# Substitutions in a minibinder against a Knr4/Smi1-like protein

The target is a Knr4/Smi1-like domain-containing protein from Streptosporangiales.

Target sequence: MARIAELFDMIGRPLRRPAHVDWAEIESDLGLEFPDDYKQWQARYPDVRLDEFLYIYQPKRRGGLSVREQALQAVYSLRILGQDRDFIWTMDDDGESRRARPFPIYPDPGGVYPWGVTDNGDKLLWLTDPDPEKWTVVITDGGDWWHYQGSFSEFLVGVLTRELVCPALPDDFPESTNIEELEDEE

Starting binder: SEIKIVTEVRFRLKGGEVANVRFLKEDGERFLEVENEEGRVRVRFLPFRIRSRKELREIVEELLEEI

Computed backbone of the complex, before any changes:
Amino acid sequence: MARIAELFDMIGRPLRRPAHVDWAEIESDLGLEFPDDYKQWQARYPDVRLDEFLYIYQPKRRGGLSVREQALQAVYSLRILGQDRDFIWTMDDDGESRRARPFPIYPDPGGVYPWGVTDNGDKLLWLTDPDPEKWTVVITDGGDWWHYQGSFSEFLVGVLTRELVCPALPDDFPESTNIEELEDEE
Amino acid sequence: SEIKIVTEVRFRLKGGEVANVRFLKEDGERFLEVENEEGRVRVRFLPFRIRSRKELREIVEELLEEI
Repeated sequence: MARIAELFDMIGRPLRRPAHVDWAEIESDLGLEFPDDYKQWQARYPDVRLDEFLYIYQPKRRGGLSVREQALQAVYSLRILGQDRDFIWTMDDDGESRRARPFPIYPDPGGVYPWGVTDNGDKLLWLTDPDPEKWTVVITDGGDWWHYQGSFSEFLVGVLTRELVCPALPDDFPESTNIEELEDEE
Repeated sequence: SEIKIVTEVRFRLKGGEVANVRFLKEDGERFLEVENEEGRVRVRFLPFRIRSRKELREIVEELLEEI
């Protein structure tokens, strides 16, 4: 179940209002339908850095690239690294790794799609589904993978409250729920 | 074997400075490339996965000082 209202209470009010996101245009261009909790997040906050560590970017043109081009670039290395093997290393809840089948990668059907990154180079992804309310969270640094069976807002509330231990993220995150609103950097 | 850029981050430092940080892999080995605002780069081999955001930040700052 989405926990977006809890997330807003934890983070607080933005300093700037974000630009309007044309979801019909973006969803048509990407061939995806996004979850409601993510759309609510993007209606409230601009580009942010959470706890001086975790970045959540708006789906907008930047650096001469469309939203689709940015997504394809963000997962390109994962596709290439995965082509050398028919397995990946996934972490279980105890942090132990095992071999598993690779996730499909956008634009393949059901493929992982990026929503953020961390200062430690972790990619924050969704495992997509034709039903946007079934999207789940995947975290990887290109070597180790971790799959959370919950939504964008459930994941963020979970890690920020420390109710959820994410073995793919550093031990010293989070220390706060502070956000920094980012300016367009190109 | 080619060096592959897994992730590139515009790393934001205290005081507003920005560095481009690239997490690289070649033949299963990890490297960190740090580029300052003037485009000068320094690369470091990472023998272990960094499990601390503080430790990663210290490495980035050290590389920037070496440039």

All structures and binding outcomes here are computed, not measured.

## The start of the helix

Binder Arg53 forms a salt bridge with target Asp51 and packs against Phe53, Pro170 and Asp172. Is Arg53Asn predicted to be an improvement or a regression in binding over the starting design, our first template?

Result: A large regression. The variant cannot be placed on the target with confidence. Asparagine is short and neutral, so it probably cannot replace either arginine's reach or its charge.

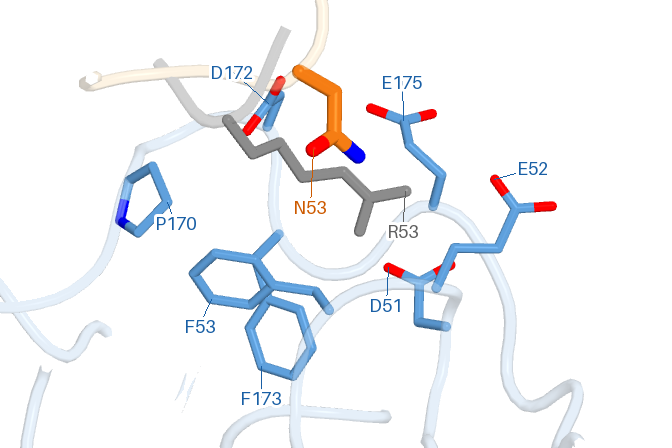
Arg53Asn near target Asp51, Phe53 and Asp172, with the old side chain gray, the new one orange and target residues blue. Here and below, any dashes link polar atoms that lie close in one sampled model; only those that persist from model to model count as bonds in the text.

## The strands

Binder Arg10 and Arg12 both pair with target Glu185. Would Arg10Gly/Arg12Leu be expected to bind less well than the template?

Result: Yes, far less well. Gly10 makes a backbone hydrogen bond to target Tyr55, but Leu12 only grazes the target, and binder Arg49 loses its salt bridges to Asp122 and Asp141. Lost charge pairing may be responsible, or glycine may loosen the strand; the two substitutions cannot be separated.

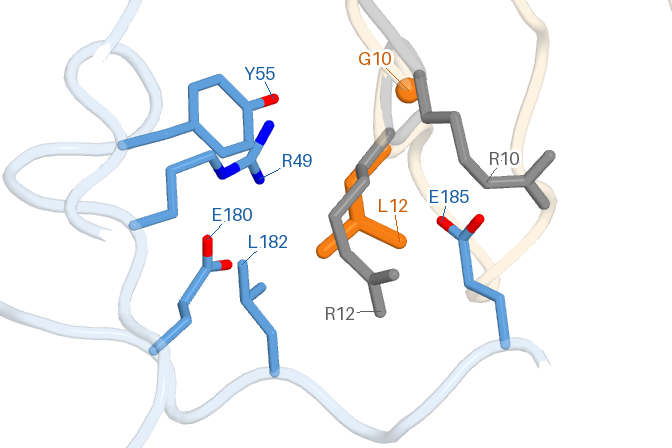
Arg10Gly/Arg12Leu with target Arg49, Tyr55, Glu180 and Glu185.

Binder Lys4, in the first strand, rests against target Ile80. Would Lys4His be predicted to bind better or worse than the template?

Result: Better. His4 contacts both Ile80 and Leu81. A compact, largely uncharged ring probably suits this hydrophobic patch on a target helix better than a flexible, charged chain. This variant becomes the template.

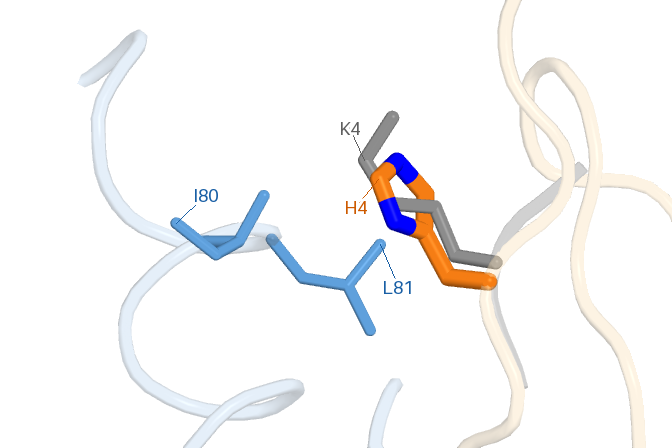
Lys4His beside target Ile80 and Leu81.

Binder Lys25, in the second strand, lies at the edge of contact with target Leu81 and the Asp141 to Gly143 loop. In modelled binding, is Lys25Met an improvement or a regression?

Result: A regression. Met25 packs against Leu81, but binder Arg49 loses its salt bridge to Asp122 and its packing against Asp141. In this setting, the hydrophobic contact apparently does not repay those losses.

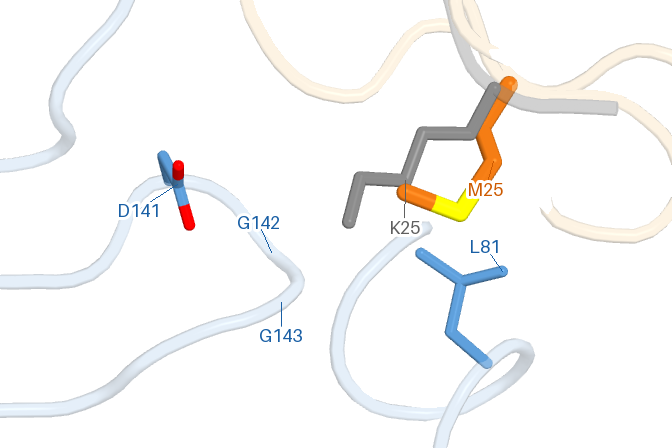
Lys25Met with target Leu81, Asp141, Gly142 and Gly143.

## The far end of the helix

Binder Leu64 makes no lasting contact with the target. Would Leu64Tyr be predicted to bind less well than the template?

Result: Yes, much less well. Tyr64 also stays clear of the target, yet binder His4 leaves Leu81, and binder Arg30 and Arg49 lose salt bridges to Asp141 and Asp122, respectively. The larger ring may disturb how the helix sits against the binder's own sheet.

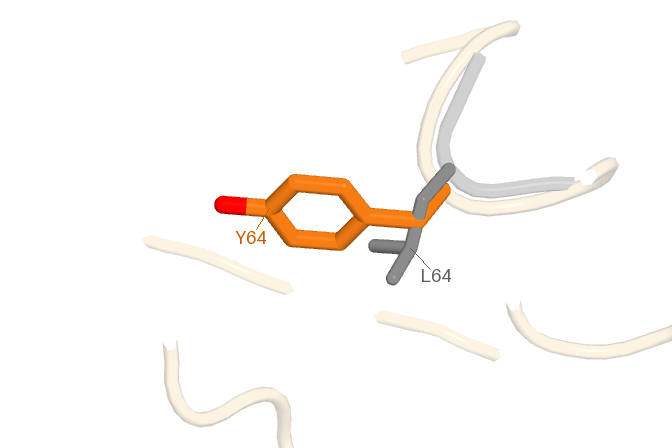
Leu64Tyr, with no target residue near enough to draw.

## The first and second strands

Binder Phe11 lies against target Asp119, while Lys25 skims Leu81 and the Asp141 loop. Would Phe11Leu/Lys25Met be expected to bind better or worse than the template?

Result: Better. Leu11 keeps the Asp119 contact, Met25 packs against Leu81, and binder Ser52 gains a backbone hydrogen bond to Asn120. Since Met25 alone was unfavorable, Leu11 makes the difference in this pairing, perhaps by letting the binder settle differently. Leu11 is not tested without Met25, so they may depend on each other. Both join His4 in the template.

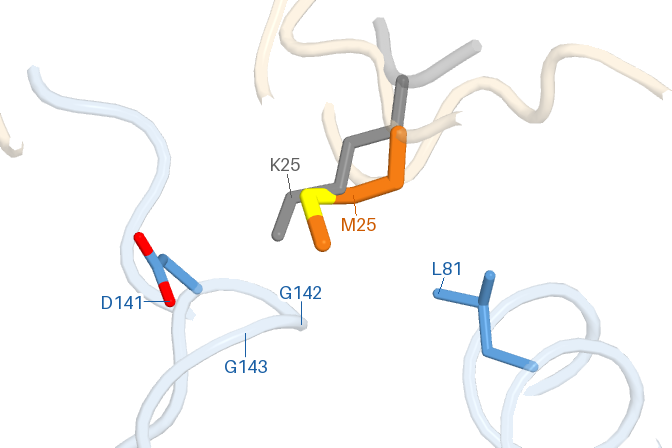
The Lys25Met half of the pair, with target Leu81 and Asp141 to Gly143.

## The helix and the loop before it

Binder Leu56, in the helix, packs against target Asn120. Is Leu56Asn an improvement or a regression in predicted binding?

Result: A large regression. Asn56 adds hydrogen bonds to Asn120 and the Asp119 backbone, but binder His4 loses Leu81 and Arg30 loses Asp144. Burying a polar group costs its interactions with water, and the new bonds may not make up for that or for leucine's fit.

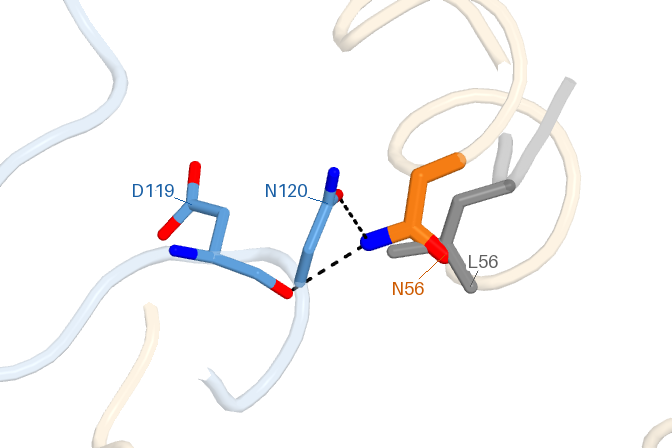
Leu56Asn beside target Asp119 and Asn120.

In the current template, binder Arg53 still pairs with target Asp51 and packs against Phe53, Pro170, Asp172 and Phe173. Would Arg53Gln be expected to bind less well?

Result: Yes, far less well. Gln53 retains Phe53 and Asp172 but loses the rest, and binder Lys54 loses its backbone hydrogen bond to Asp172. With both neutral amides faring badly, this site seems to need a long, positive side chain.

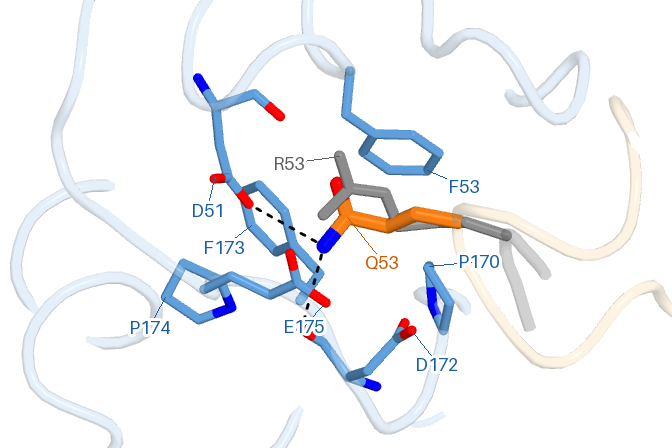
Arg53Gln with target Asp51, Phe53, Pro170, Asp172 and Phe173.

Binder Ser52, just before the helix, makes a backbone hydrogen bond to target Asn120. Would Ser52Thr be predicted to bind better or worse than the template?

Result: Much worse. Thr52 contacts Asp172 instead, while binder Arg49 loses Asp141 and the Ala168 backbone. Threonine's extra methyl group may force this loop into a less suitable shape.

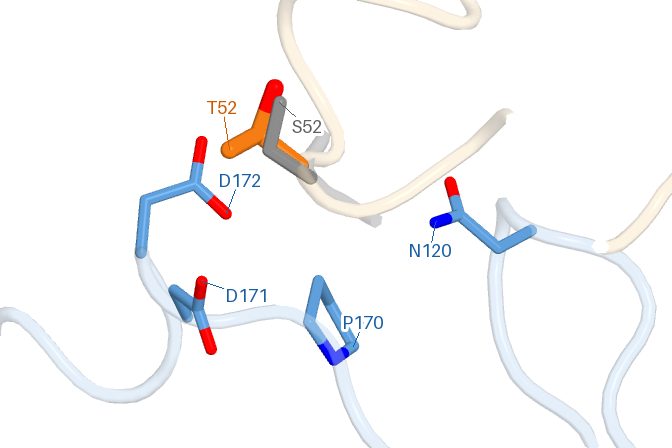
Ser52Thr with target Asn120 and Pro170 to Asp172.

Return to binder Leu56 and its contact with target Asn120. In computed binding, is Leu56Phe an improvement or a regression?

Result: A large regression. Phe56 reaches Asp119 as well as Asn120, but binder Arg30 loses its salt bridges to Asp141 and Asp144, and His4 leaves Leu81. Taken with the asparagine variant, this suggests that both leucine's size and its nonpolar character matter.

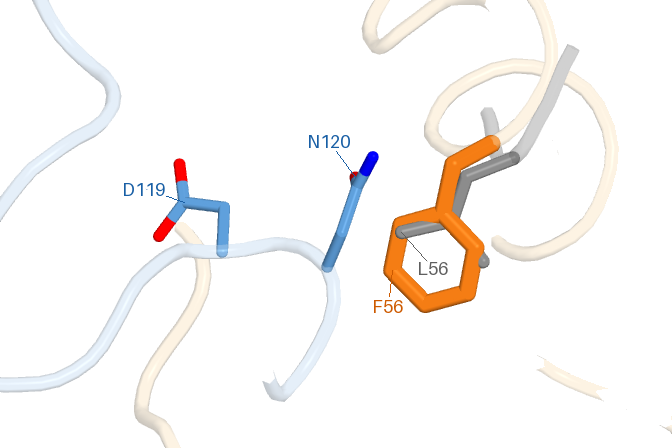
Leu56Phe beside target Asp119 and Asn120.

## The sheet and its neighboring positions

Binder Gly28, in the loop after the second strand, just brushes target Arg85. Would Gly28Asp be predicted to bind less well than the template?

Result: No, about as well. Asp28 forms a salt bridge with Arg85 and a hydrogen bond to Trp89. Such bonds at the rim probably add little because water competes for them. The template keeps Gly28.

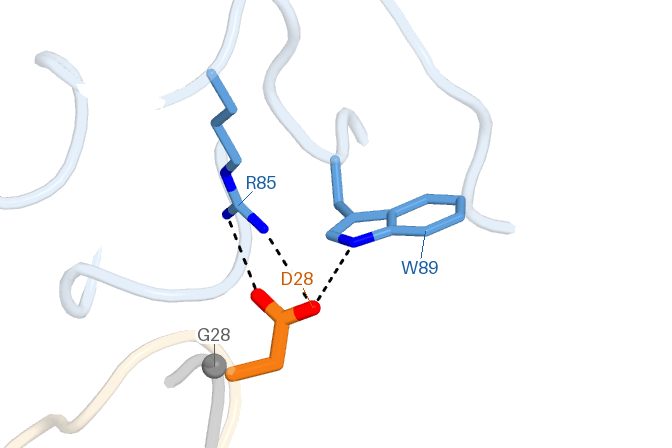
Gly28Asp with target Arg85 and Trp89.

Binder Ile5, in the first strand, makes only slight contact with target Ser77. Would Ile5Val be expected to bind better or worse?

Result: Neither; about the same. Val5 makes a backbone hydrogen bond to Ser77. Both side chains are branched and suit a strand, so the missing carbon seems to matter little. Ile5 stays.

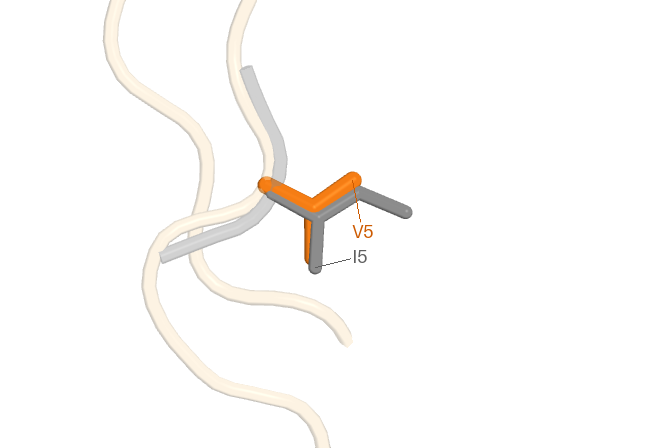
Ile5Val, with no target residue drawn.

Binder Leu11 packs against target Asp119, while Glu65, near the helix's end, has no stable target contact. Is Leu11Tyr/Glu65Ser a predicted improvement or regression in binding?

Result: Neither; it performs on par. Tyr11 keeps the Asp119 contact and Ser65 stays off the target, though binder Val9 and Arg57 lose their hold on Asp119. A ring at position 11 appears tolerable in this pairing. The template is unchanged.

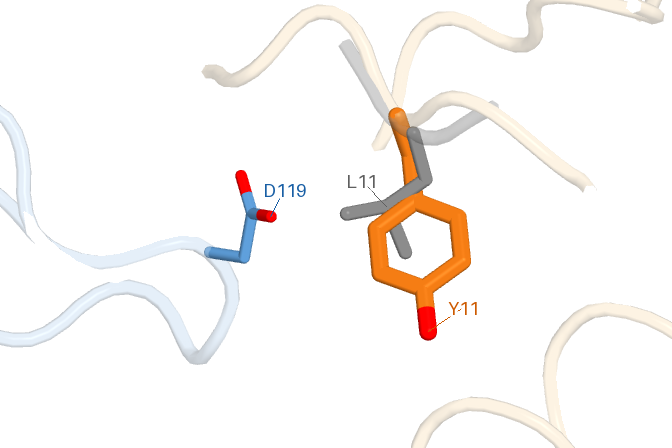
The Leu11Tyr substitution beside target Asp119.

Now consider Leu11 again, against target Asp119, together with binder Asp27, a loop residue with no persistent target contact. Would Leu11Tyr/Asp27Gly be expected to bind less well than the template?

Result: Yes, far less well. Tyr11 still meets Asp119, but binder His4 loses Leu81 and Arg30 loses Asp144. Because tyrosine was tolerated alongside Ser65, suspicion falls on Gly27, which may loosen the turn leading to Arg30. Neither substitution is tested alone, so this remains uncertain.

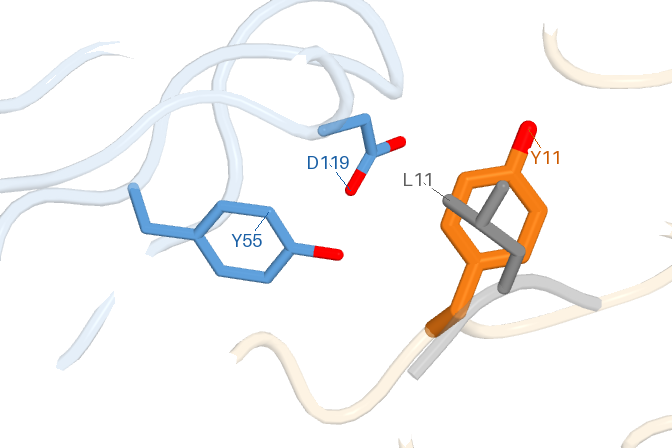
The Leu11Tyr substitution with target Tyr55 and Asp119.

Binder Ile5 lies lightly against target Ser77, and binder Arg51, in the loop before the helix, shares a backbone hydrogen bond with Asp171. Would Ile5Leu/Arg51Leu be predicted to bind better or worse?

Result: Much worse. Leu5 makes a backbone hydrogen bond to Ser77, and Leu51 bonds through its backbone to Asn120 instead of Asp171. Binder Arg49 loses its salt bridges to Asp141 and Asp144, and Arg30 its bridge to Asp144. Removing a positive charge near this acidic surface is a plausible cause, but Leu5 may also contribute.

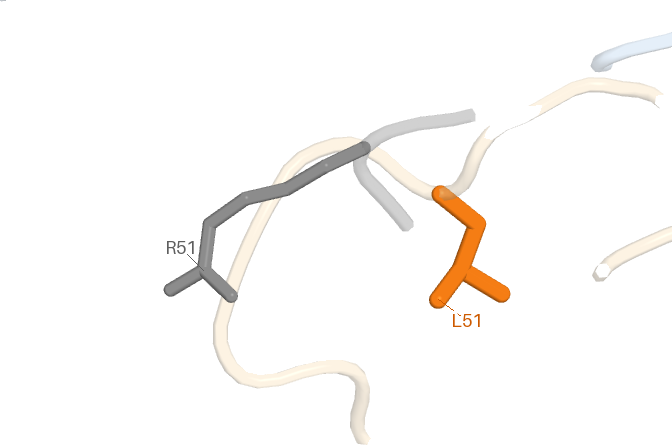
The Arg51Leu substitution, with no target residue drawn.

## What the target wants

The best design carries Lys4His/Phe11Leu/Lys25Met. It has a confidently modelled interface and is predicted to bind far better than the starting design.

Final binder: SEIHIVTEVRLRLKGGEVANVRFLMEDGERFLEVENEEGRVRVRFLPFRIRSRKELREIVEELLEEI

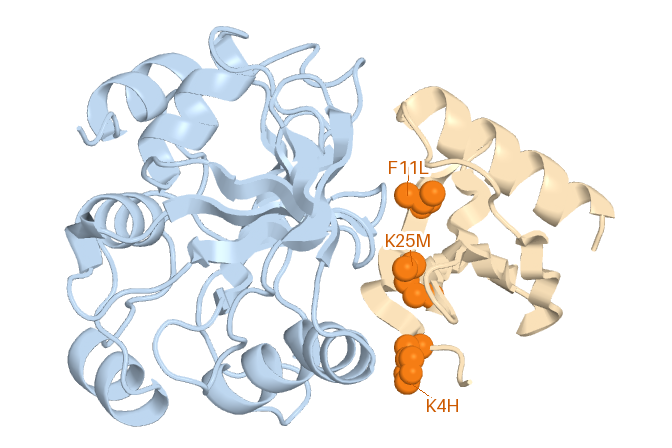
The final complex, with the target pale blue, the binder pale orange and the substituted side chains as orange spheres.

The predictions favor long, positive side chains facing the target's acidic residues. Binder Arg53 pairs with Asp51 while packing against Phe53, Pro170 and Phe173, and neutral amides are poor substitutes. Binder Arg49 engages Asp122, Asp141 and Asp144, Arg30 shares the latter two, and Arg57 meets Asp119. Those three arginines are never substituted, but lost salt bridges at Arg30 or Arg49 recur in the weaker predictions.

They also favor a close fit around target Asp119 to Gly121, with a small serine at binder position 52 and a medium, nonpolar leucine at 56. On the hydrophobic patch formed by target Ile80 and Leu81, they favor His4, and Met25 when Leu11 accompanies it.

The predictions argue against branching at position 52, polar or bulky replacements at 56, and tyrosine at 64, even though it never reaches the target. Paired substitutions also counsel caution about removing Arg10, Arg12 or Arg51, or placing glycine at 27. A new local contact is not enough by itself, so judge each substitution by what happens across the whole interface.